# An antibody Fv against prefoldin subunit beta

The binder covers a helical surface of prefoldin subunit beta, formed by stretches far apart in sequence, where leucines lie among polar and charged side chains. Every structure and binding effect described here is a computational prediction, not a measurement.

Target: MEMDQETQAKIQELQSYEQNLQALLMQKQAFQMELSETENALKEITSSNEDVFKIVGNIMIKSDKNKIEEDLRKKKDLMDLRLKSIEKQEADLAKQADELKKEVMKKIK

Starting Fv: VH: DVQLQESGPSLVKPSQTLSLTCSVTGDDIGLHEYSWIRKFPGNRLEYMGYVNFIGLTHYNPSLKSRISITRDTSKNQYYLDLNSVTTEDTATYYCANEFNLYWGQGTLVTVSA VL: DIVLTQSPATLSVTPGNSVSLSCRASQSVDIFLHWYQQKSHESPRLLIKAISLRESGIPSRFSGSGSGTDFTLSINSVETEDFGMYFCQQSDSSPPTFGGGTKLEIK

Predicted complex (target, then binder):
């Protein structure tokens, strides 16, 4: 069956939505990994009485535990915000793709 | 540090297209979301739209028929086109990065015959 | 569109005193409420994002609080450099919207 130019363009657009959804998923997974690493660091620093060290150049310097903990909590909160933002973008794009898919399926019938 | 700078005309005639460029240094615009925001006389701010890390755009519905945001990742620039301007589009235009952490210095665009 | 109502529109304060700026949203904006400062002839500066996350380099006298529809920016012991406009902004619903601003001025 012949498809008009409008339907062919919509099928191409739907393929683009799938590619974009995969790109958003990959970025979300990277943020999730960074969040998990930050949370693990927080667990270690809050559950331990051991000194905290950071590397500056080639030397290890004893660091203020409270300052490092504060920085980690700020990083965690930032990653939570980034994850919520990308989840909203993903959900919106998935909704648009689903609506377009339904429109295309009606025309192919 | 990320730096953004707006460039373009400071005077545009009604019915013409307002075109602005944001030049970004210190960040790869292909990796992050970038936006346009304008401030009207009287201190009212309006979020105009953004382009995200994969080139998808989202526009304020009030501008959707007139606005276009594009980018050139090889030049690390992104652009605003606002069609069919009127005197009500007179504002200071800002470009901003992800979460509006860094803003350009702003460029005043006057729409006047 | 989500309307953000800031009050008061103008707040006169003597340096050293503390103030609170209000932002009320027409519907819940979850954690997506942000605060900006804009001084004369300058670009807006992000102070606080996600209700209470103070940006790097912002003095600790600035703090944000609230939930749902009611949000507050607090400035403990206002300094002369703090005078200017303050805006809240939501990014929960499209389009993102700004409040009308609160002008903080010397009494």
């Amino acid at each position: 069956m012949e498809m008009d130019q409008e339907t062919q363009a919509k099928i191409q657009e739907l393929q683009s939505y799938e590619q974009n959804l995969q790109a958003l998923l990959m970025q979300k997974q990277a943020f999730q990994m960074e969040l998990s690493e930050t949370e693990n660091a927080l667990k270690e620093i809050t559950s331990s009485n051991e000194d905290v060290f950071k590397i500056v150049g080639n030397i290890m310097i004893k660091s203020d535990k409270n300052k490092i903990e504060e920085d980690l909590r700020k990083k965690k909160d930032l990653m939570d915000l980034r994850l919520k933002s990308i989840e909203k973008q993903e959900a919106d794009l998935a909704k648009q793709a689903d609506e377009l898919k339904k429109e295309v399926m009606k025309k192919i019938k | 540090d990320v730096q953004l700078q707006e460039s373009g005309p400071s005077l545009v005639k009604p019915s013409q297209t307002l075109s602005l460029t944001c030049s970004v240094t210190g960040d790869d615009i292909g990796l992050h979301e970038y936006s346009w925001i304008r401030k009207f006389p009287g201190n009212r701010l309006e979020y105009m739209g953004y382009v995200n890390f994969i080139g998808l755009t989202h526009y304020n519905p009030s501008l959707k028929s007139r606005i276009s945001i594009t980018r050139d990742t090889s030049k690390n620039q992104y652009y605003l086109d606002l069609n069919s301007v009127t005197t009500e589009d007179t504002a200071t235009y800002y470009c901003a990065n992800e979460f509006n952490l860094y803003w350009g210095q702003g460029t005043l665009v006057t729409v006047s015959a | 569109d989500i309307v953000l109502t800031q009050s008061p529109a103008t707040l006169s304060v003597t340096p050293g005193n503390s103030v609170s700026l209000s932002c009320r949203a027409s519907q819940s904006v979850d954690i997506f409420l942000h605060w900006y400062q804009q001084k004369s002839h300058e670009s807006p500066r992000l102070l606080i994002k996600a209700i209470s996350l103070r940006e790097s380099g912002i003095p600790s006298r600035f703090s944000g609080s609230g939930s749902g529809t009611d949000f507050t920016l607090s400035i403990n012991s206002v300094e002369t450099e703090d005078f200017g406009m303050y805006f809240c902004q939501q990014s929960d619903s499209s389009p993102p919207t700004f409040g009308g601003g609160t002008k903080l001025e010397i009494k």

Binder residues carry HC (heavy chain) or LC (light chain), and unprefixed residues belong to the target. Numbering runs sequentially along each chain rather than following an antibody scheme. Each variant is built on and compared with the template, the best design so far.

## Variant 1

What happens to predicted affinity with HC Asn52Lys + LC Phe32Val + LC Lys49Asn + LC Asp92Glu? HC Asn52 hydrogen-bonds to Gln89, LC Phe32 lies against Lys84 and Lys88, LC Lys49 touches Leu81, and LC Asp92 forms a salt bridge with Lys88.

Predicted affinity falls sharply, and the starting design remains the template. The variant cannot be placed reliably on the target. Disturbing several contacts at once may be too much, but no single mutation can be blamed.

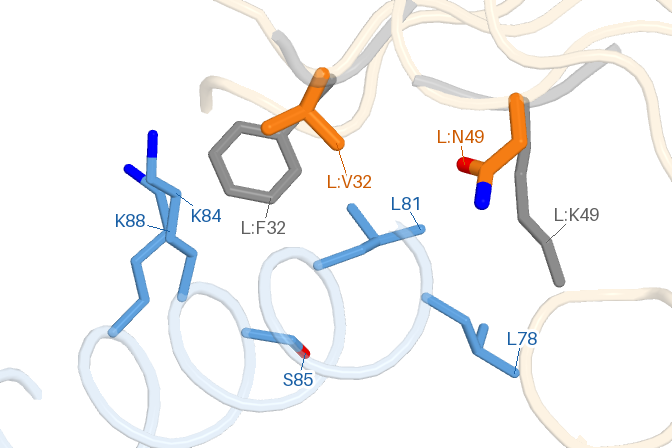
LC Phe32Val + LC Lys49Asn, laid onto the earlier pose near Leu81, Lys84 and Lys88, with old side chains gray, new ones orange and target residues blue. In every panel, a dashed line is a polar contact in that particular model; the discussion ignores those that don't recur across predictions.

## Variant 2

Keep, cut or indifferent: what is your call on HC Ile54Leu + LC Ile31Val + LC Arg54Tyr + LC Asp92Ser? HC Ile54 rests on Asn20, Ala23 and Leu24, LC Ile31 touches Lys84, and LC Asp92 pairs with Lys88. LC Arg54 has no lasting contact.

Cut; predicted binding is far worse. No dependable pose emerges. Serine cannot preserve the salt bridge, though the other mutations may matter as much.

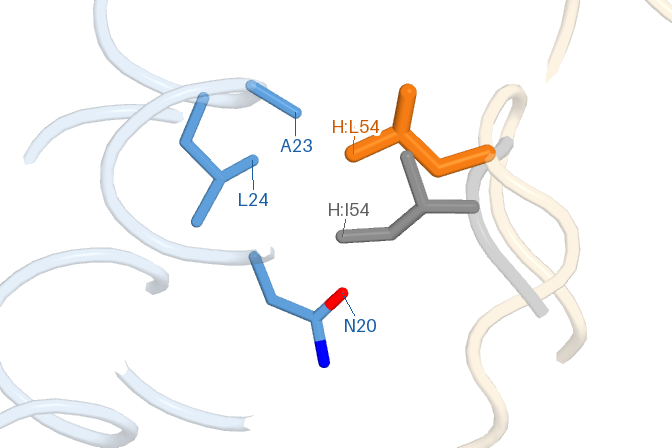
HC Ile54Leu beside Asn20, Ala23 and Leu24.

## Variant 3

How does HC His32Asp + HC Glu33Met + HC His58Phe + LC Phe32Ala alter the interaction? Neither histidine holds a steady contact, HC Glu33 hydrogen-bonds to Gln89, and LC Phe32 covers Lys84 and Lys88.

The predicted interaction is enhanced, and this becomes the template. HC Met33 lies against Gln89 and HC Phe58 against the target's Asp92, while HC Asp32 and LC Ala32 make no steady contact.

The pose shifts. HC Tyr50 now hydrogen-bonds to Asp92, the HC Thr57 backbone bonds to Gln96, and LC Asp30 reaches Lys84. HC Leu56 leaves Asn20, and LC Asp92 loses Lys88. The new seating may explain the gain, which belongs to the mutations as a group.

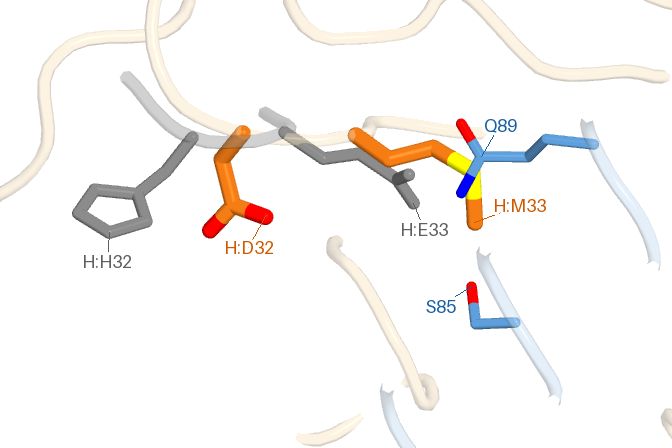
HC Glu33Met + HC His32Asp with Ser85 and Gln89.

## Variant 4

Is HC Phe58Leu expected to make a better or a worse binder? The phenylalanine sits against the target's Asp92.

A far worse one, by prediction, so the phenylalanine stays. The complex no longer has a trustworthy pose. Leucine is also hydrophobic, which suggests that the shifted arrangement relies on the ring's flat shape or reach.

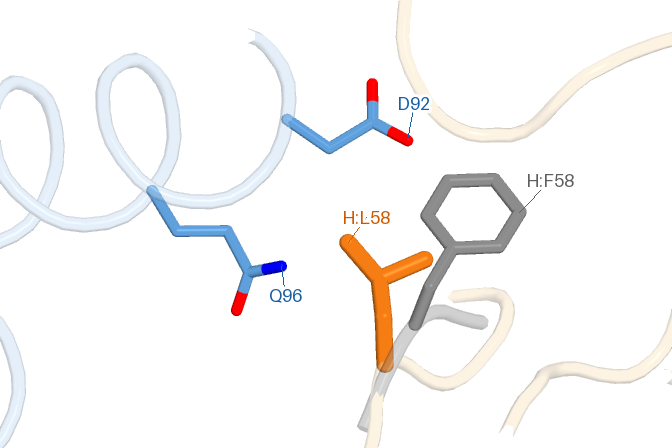
HC Phe58Leu near the target's Asp92 and Gln96.

## Variant 5

Does LC Pro96Asp strengthen predicted binding? This CDR3 proline only grazes Lys88.

Yes, predicted binding strengthens greatly, and the variant becomes the template. LC Asp96 forms a salt bridge with Lys88. The LC Ser91 backbone also hydrogen-bonds to that lysine, and LC Asp92 pairs with Lys84. The carboxylate probably gives Lys88 the countercharge it needs, and removing proline may also let the loop adjust.

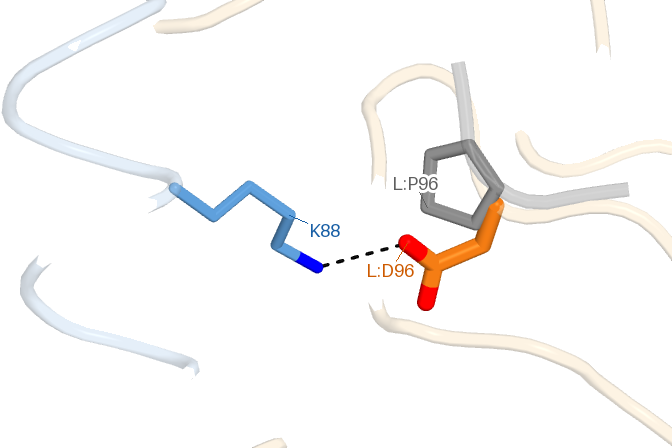
LC Pro96Asp with Lys88.

## Variant 6

Which is predicted to bind more strongly, HC Leu56Ser + LC Asp92Leu or the template? In the template, HC Leu56 contacts Asn20 and Leu93, and LC Asp92 is paired with Lys84.

The variant is predicted to be stronger and becomes the template. HC Ser56 hydrogen-bonds to Asn20, and LC Leu92 lies along Lys84. HC Ile54 gains contact with Leu24 and HC Glu98 a salt bridge to Lys88, although LC Asp30 now sits near the like-charged Asp80. A hydroxyl suits an amide, and leucine suits lysine's hydrocarbon stem, so either mutation could be responsible.

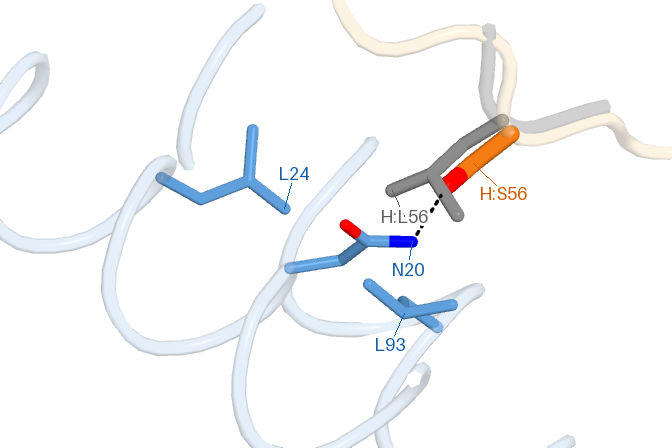
HC Leu56Ser among Asn20, Leu24 and Leu93.

## Variant 7

What happens to computed affinity when LC Ser94Tyr is introduced? The serine touches Lys88 and hydrogen-bonds to the target's Asp92.

Predicted affinity drops steeply, so the serine is retained. Tyrosine finds no steady contact. HC Tyr50 also loses its bond to Asp92, and HC Glu98 loses its hold on Ser85. The ring is probably too large for this spot and unsettles the polar contacts around it.

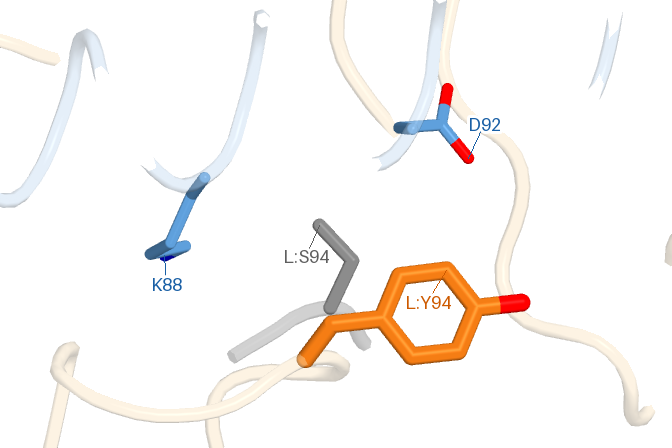
LC Ser94Tyr near the target's Lys88 and Asp92.

## Variant 8

Would you keep HC Thr57Tyr + LC Ala50Asn, cut it, or be indifferent? HC Thr57 bonds to Gln96 through its backbone, and LC Ala50 just brushes Leu81.

Cut; predicted binding worsens. The backbone bond survives, and LC Asn50 only skims Asp80 and Leu81. HC Phe99 gains contact with Ser85, HC Leu101 with Leu81 and LC Ile31 with Lys84, while LC Asp30 moves clear of Asp80. However, HC Glu98 loses its hydrogen bond and packing with Ser85, which may outweigh those gains.

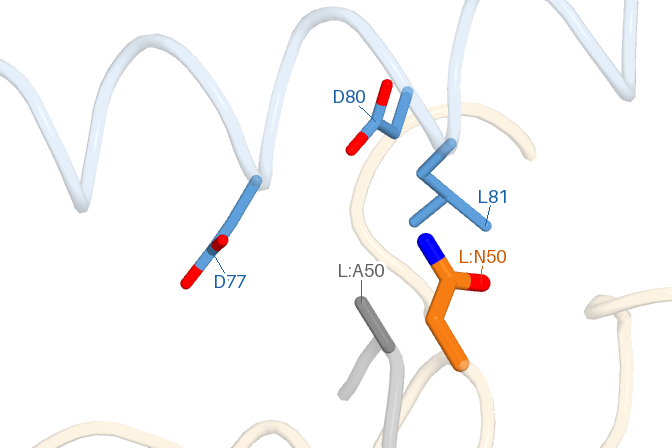
LC Ala50Asn beside Asp77, Asp80 and Leu81.

## Variant 9

How does the interaction respond to HC Asn52Tyr + HC Phe58Ile + LC Leu92Thr + LC Ser94Asp? HC Asn52 bonds to Gln89, HC Phe58 meets the target's Asp92, LC Leu92 lines Lys84, and LC Ser94 engages Lys88 and Asp92.

The predicted interaction is greatly diminished, and the template stands. The pose becomes too uncertain to read. Losing the HC Phe58 ring and placing an acid near the target's Asp92 are both plausible causes, but neither is isolated here.

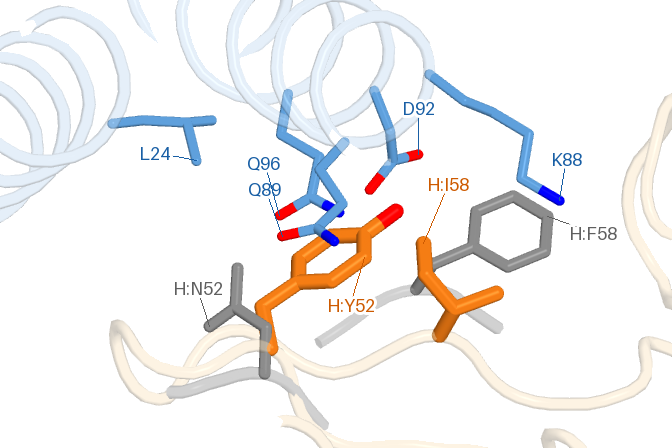
HC Asn52Tyr + HC Phe58Ile with the target's Gln89, Asp92 and Gln96.

## Variant 10

Would you expect LC Asp30Gly to give a better or a worse binder? The aspartate lies against Lys84 and forms a salt bridge with it, but is also close to Asp80.

Neither; predicted binding stays comparable, and the template is unchanged. Glycine makes no lasting contact. An attraction and a repulsion vanish together, and they may roughly cancel.

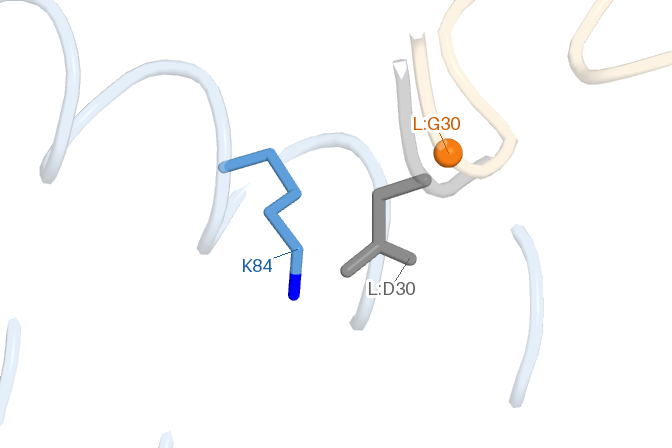
LC Asp30Gly with Lys84.

## Variant 11

Does HC Phe58Lys + HC Phe99Lys + LC Leu92Asn + LC Asp96Pro strengthen modelled binding? HC Phe58 contacts the target's Asp92, HC Phe99 rests on Phe31 and Arg82, LC Leu92 lines Lys84, and LC Asp96 pairs with Lys88.

No, predicted binding gets much weaker, and the variant is dropped. HC Lys58 still touches Asp92 but approaches Lys95, while HC Lys99 lies against the like-charged Arg82. LC Asn92 hardly reaches Lys84, and LC Pro96 hardly reaches Lys88. The HC Ser56 bond to Asn20 disappears, as do the HC Glu98 salt bridge and its packing on Ser85. Adding positive charge while removing an acid probably suits this lysine-rich stretch poorly.

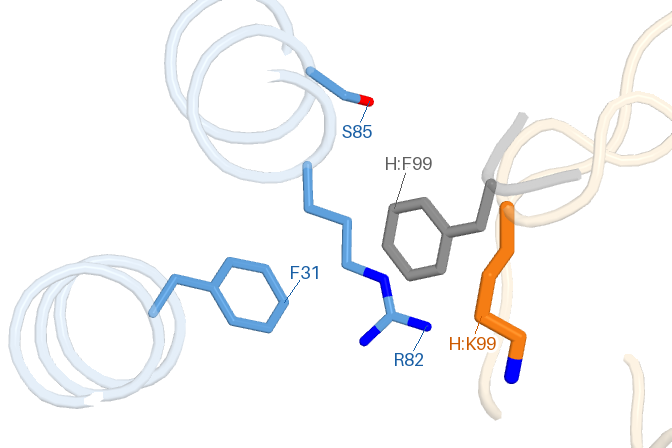
HC Phe99Lys near Phe31, Arg82 and Ser85.

## Variant 12

How does LC Leu92Tyr + LC Asp96Phe rank against the template? The leucine runs along Lys84, and the aspartate forms a salt bridge with Lys88.

The template is predicted to bind far more strongly and is kept. LC Tyr92 leaves Lys84 and only grazes Lys88. LC Phe96 lies against Lys88, and HC Glu98 loses both Ser85 and Lys88. Packing seems a poor substitute for charge pairing at this lysine, although the tyrosine may share the blame.

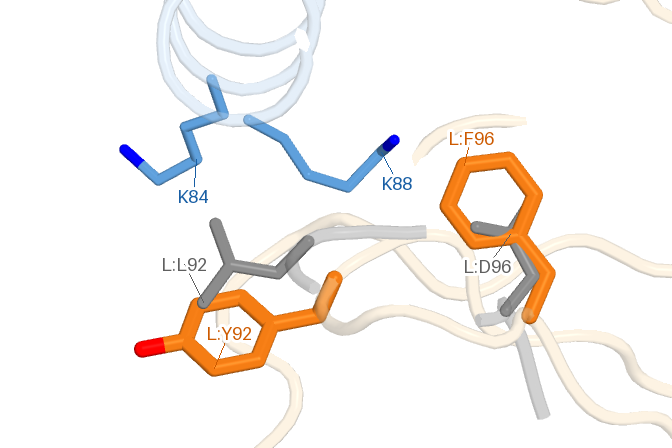
LC Leu92Tyr + LC Asp96Phe with Lys84 and Lys88.

## Variant 13

What happens to computed affinity with HC Phe53Met? The ring rests on Leu24 and Gln27.

Predicted affinity holds steady, and the template stays. Methionine keeps Gln27 but gives up Leu24, suggesting that the ring's contact with that leucine is dispensable.

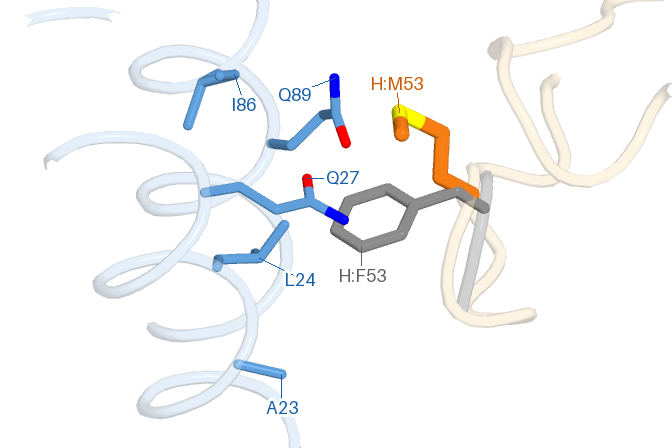
HC Phe53Met near Ala23, Leu24 and Gln27.

## Variant 14

What is your call on LC Leu92Met: keep, cut or indifferent? The leucine lies along Lys84.

Indifferent; predicted binding is flat, so leucine remains. Methionine makes the same contact, and either nonpolar chain seems able to cover the lysine's stem.

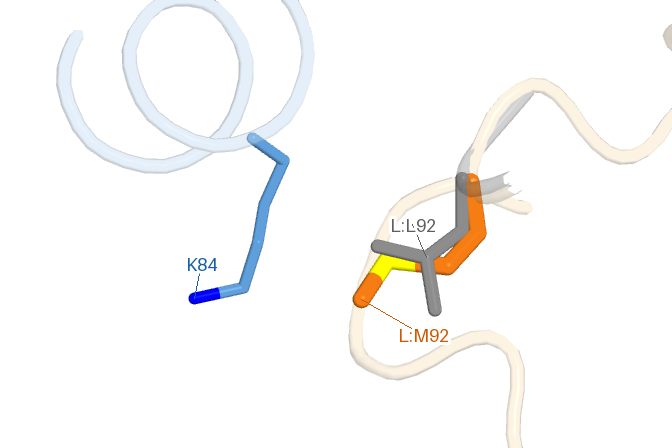
LC Leu92Met with Lys84.

## Variant 15

How does HC Ile54Met + HC Phe99Leu alter the interaction? HC Ile54 touches Asn20, Ala23 and Leu24, and HC Phe99 touches Phe31 and Arg82.

The predicted interaction is essentially unaltered, and the template is retained. HC Met54 keeps Asn20 and Leu24, HC Leu99 keeps Arg82, and HC Glu98 loses its packing against Ser85. Both positions apparently accept another sizeable hydrophobic side chain, at least in combination.

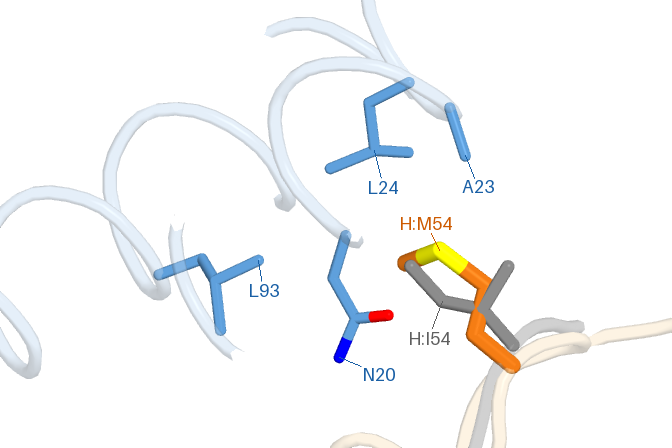
HC Ile54Met among Asn20, Ala23, Leu24 and Leu93.

## Variant 16

Is LC Ser93Gln predicted to give a better or a worse binder? The serine makes only glancing contact with Lys88.

Neither; predicted binding is comparable, and serine stays. Glutamine also just brushes Lys88, so this side chain probably contributes little.

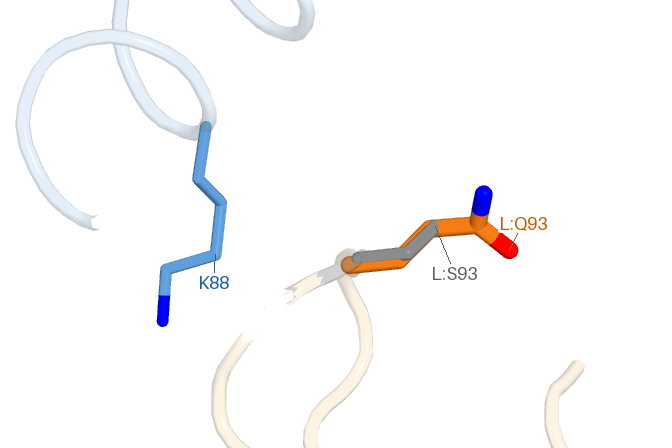
LC Ser93Gln with Lys88.

## What this target wants

The best design is variant 6, predicted to bind far better than the start, with a confidently modelled interface. It carries HC His32Asp + HC Glu33Met + HC Leu56Ser + HC His58Phe + LC Phe32Ala + LC Asp92Leu + LC Pro96Asp.

Final Fv: VH: DVQLQESGPSLVKPSQTLSLTCSVTGDDIGLDMYSWIRKFPGNRLEYMGYVNFIGSTFYNPSLKSRISITRDTSKNQYYLDLNSVTTEDTATYYCANEFNLYWGQGTLVTVSA VL: DIVLTQSPATLSVTPGNSVSLSCRASQSVDIALHWYQQKSHESPRLLIKAISLRESGIPSRFSGSGSGTDFTLSINSVETEDFGMYFCQQSLSSPDTFGGGTKLEIK

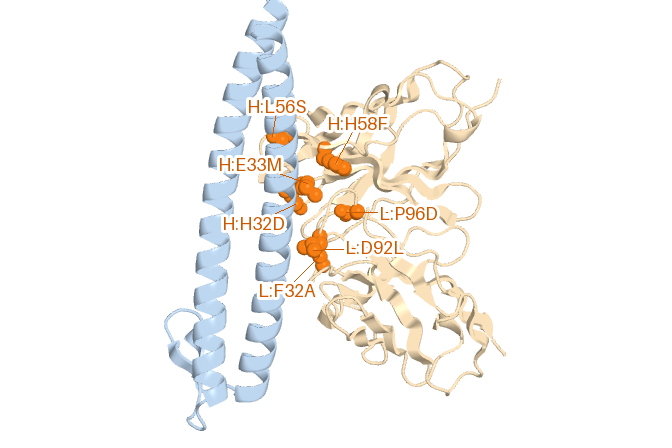
The whole final complex, with the target pale blue, the binder pale orange and side chains that differ from the start as orange spheres.

The predictions favor surrounding Lys88 with acidic partners: LC Asp96, the clearest single gain, and HC Glu98, which also hydrogen-bonds to Ser85. At the target's Asp92, they favor a ring at HC 58 and a small hydroxyl at LC 94, alongside the hydrogen bond from HC Tyr50.

Further along the interface, the favored design meets the target's amides with hydrogen bonds, from HC Asn52 to Gln89, HC Ser56 to Asn20 and the HC Thr57 backbone to Gln96, though these are not tested singly. Nonpolar side chains suit HC 53, HC 54, HC 99 and LC 92, with some freedom of shape. LC 30 and LC 93 tolerate the substitutions tried.

The predictions argue against bulk at LC 94, an aliphatic replacement for HC Phe58, and combinations that remove the LC 96 acid or put positive charge beside Arg82 and Lys95. They also counsel against changes that pull HC Glu98 out of its polar contacts, even when new packing appears elsewhere.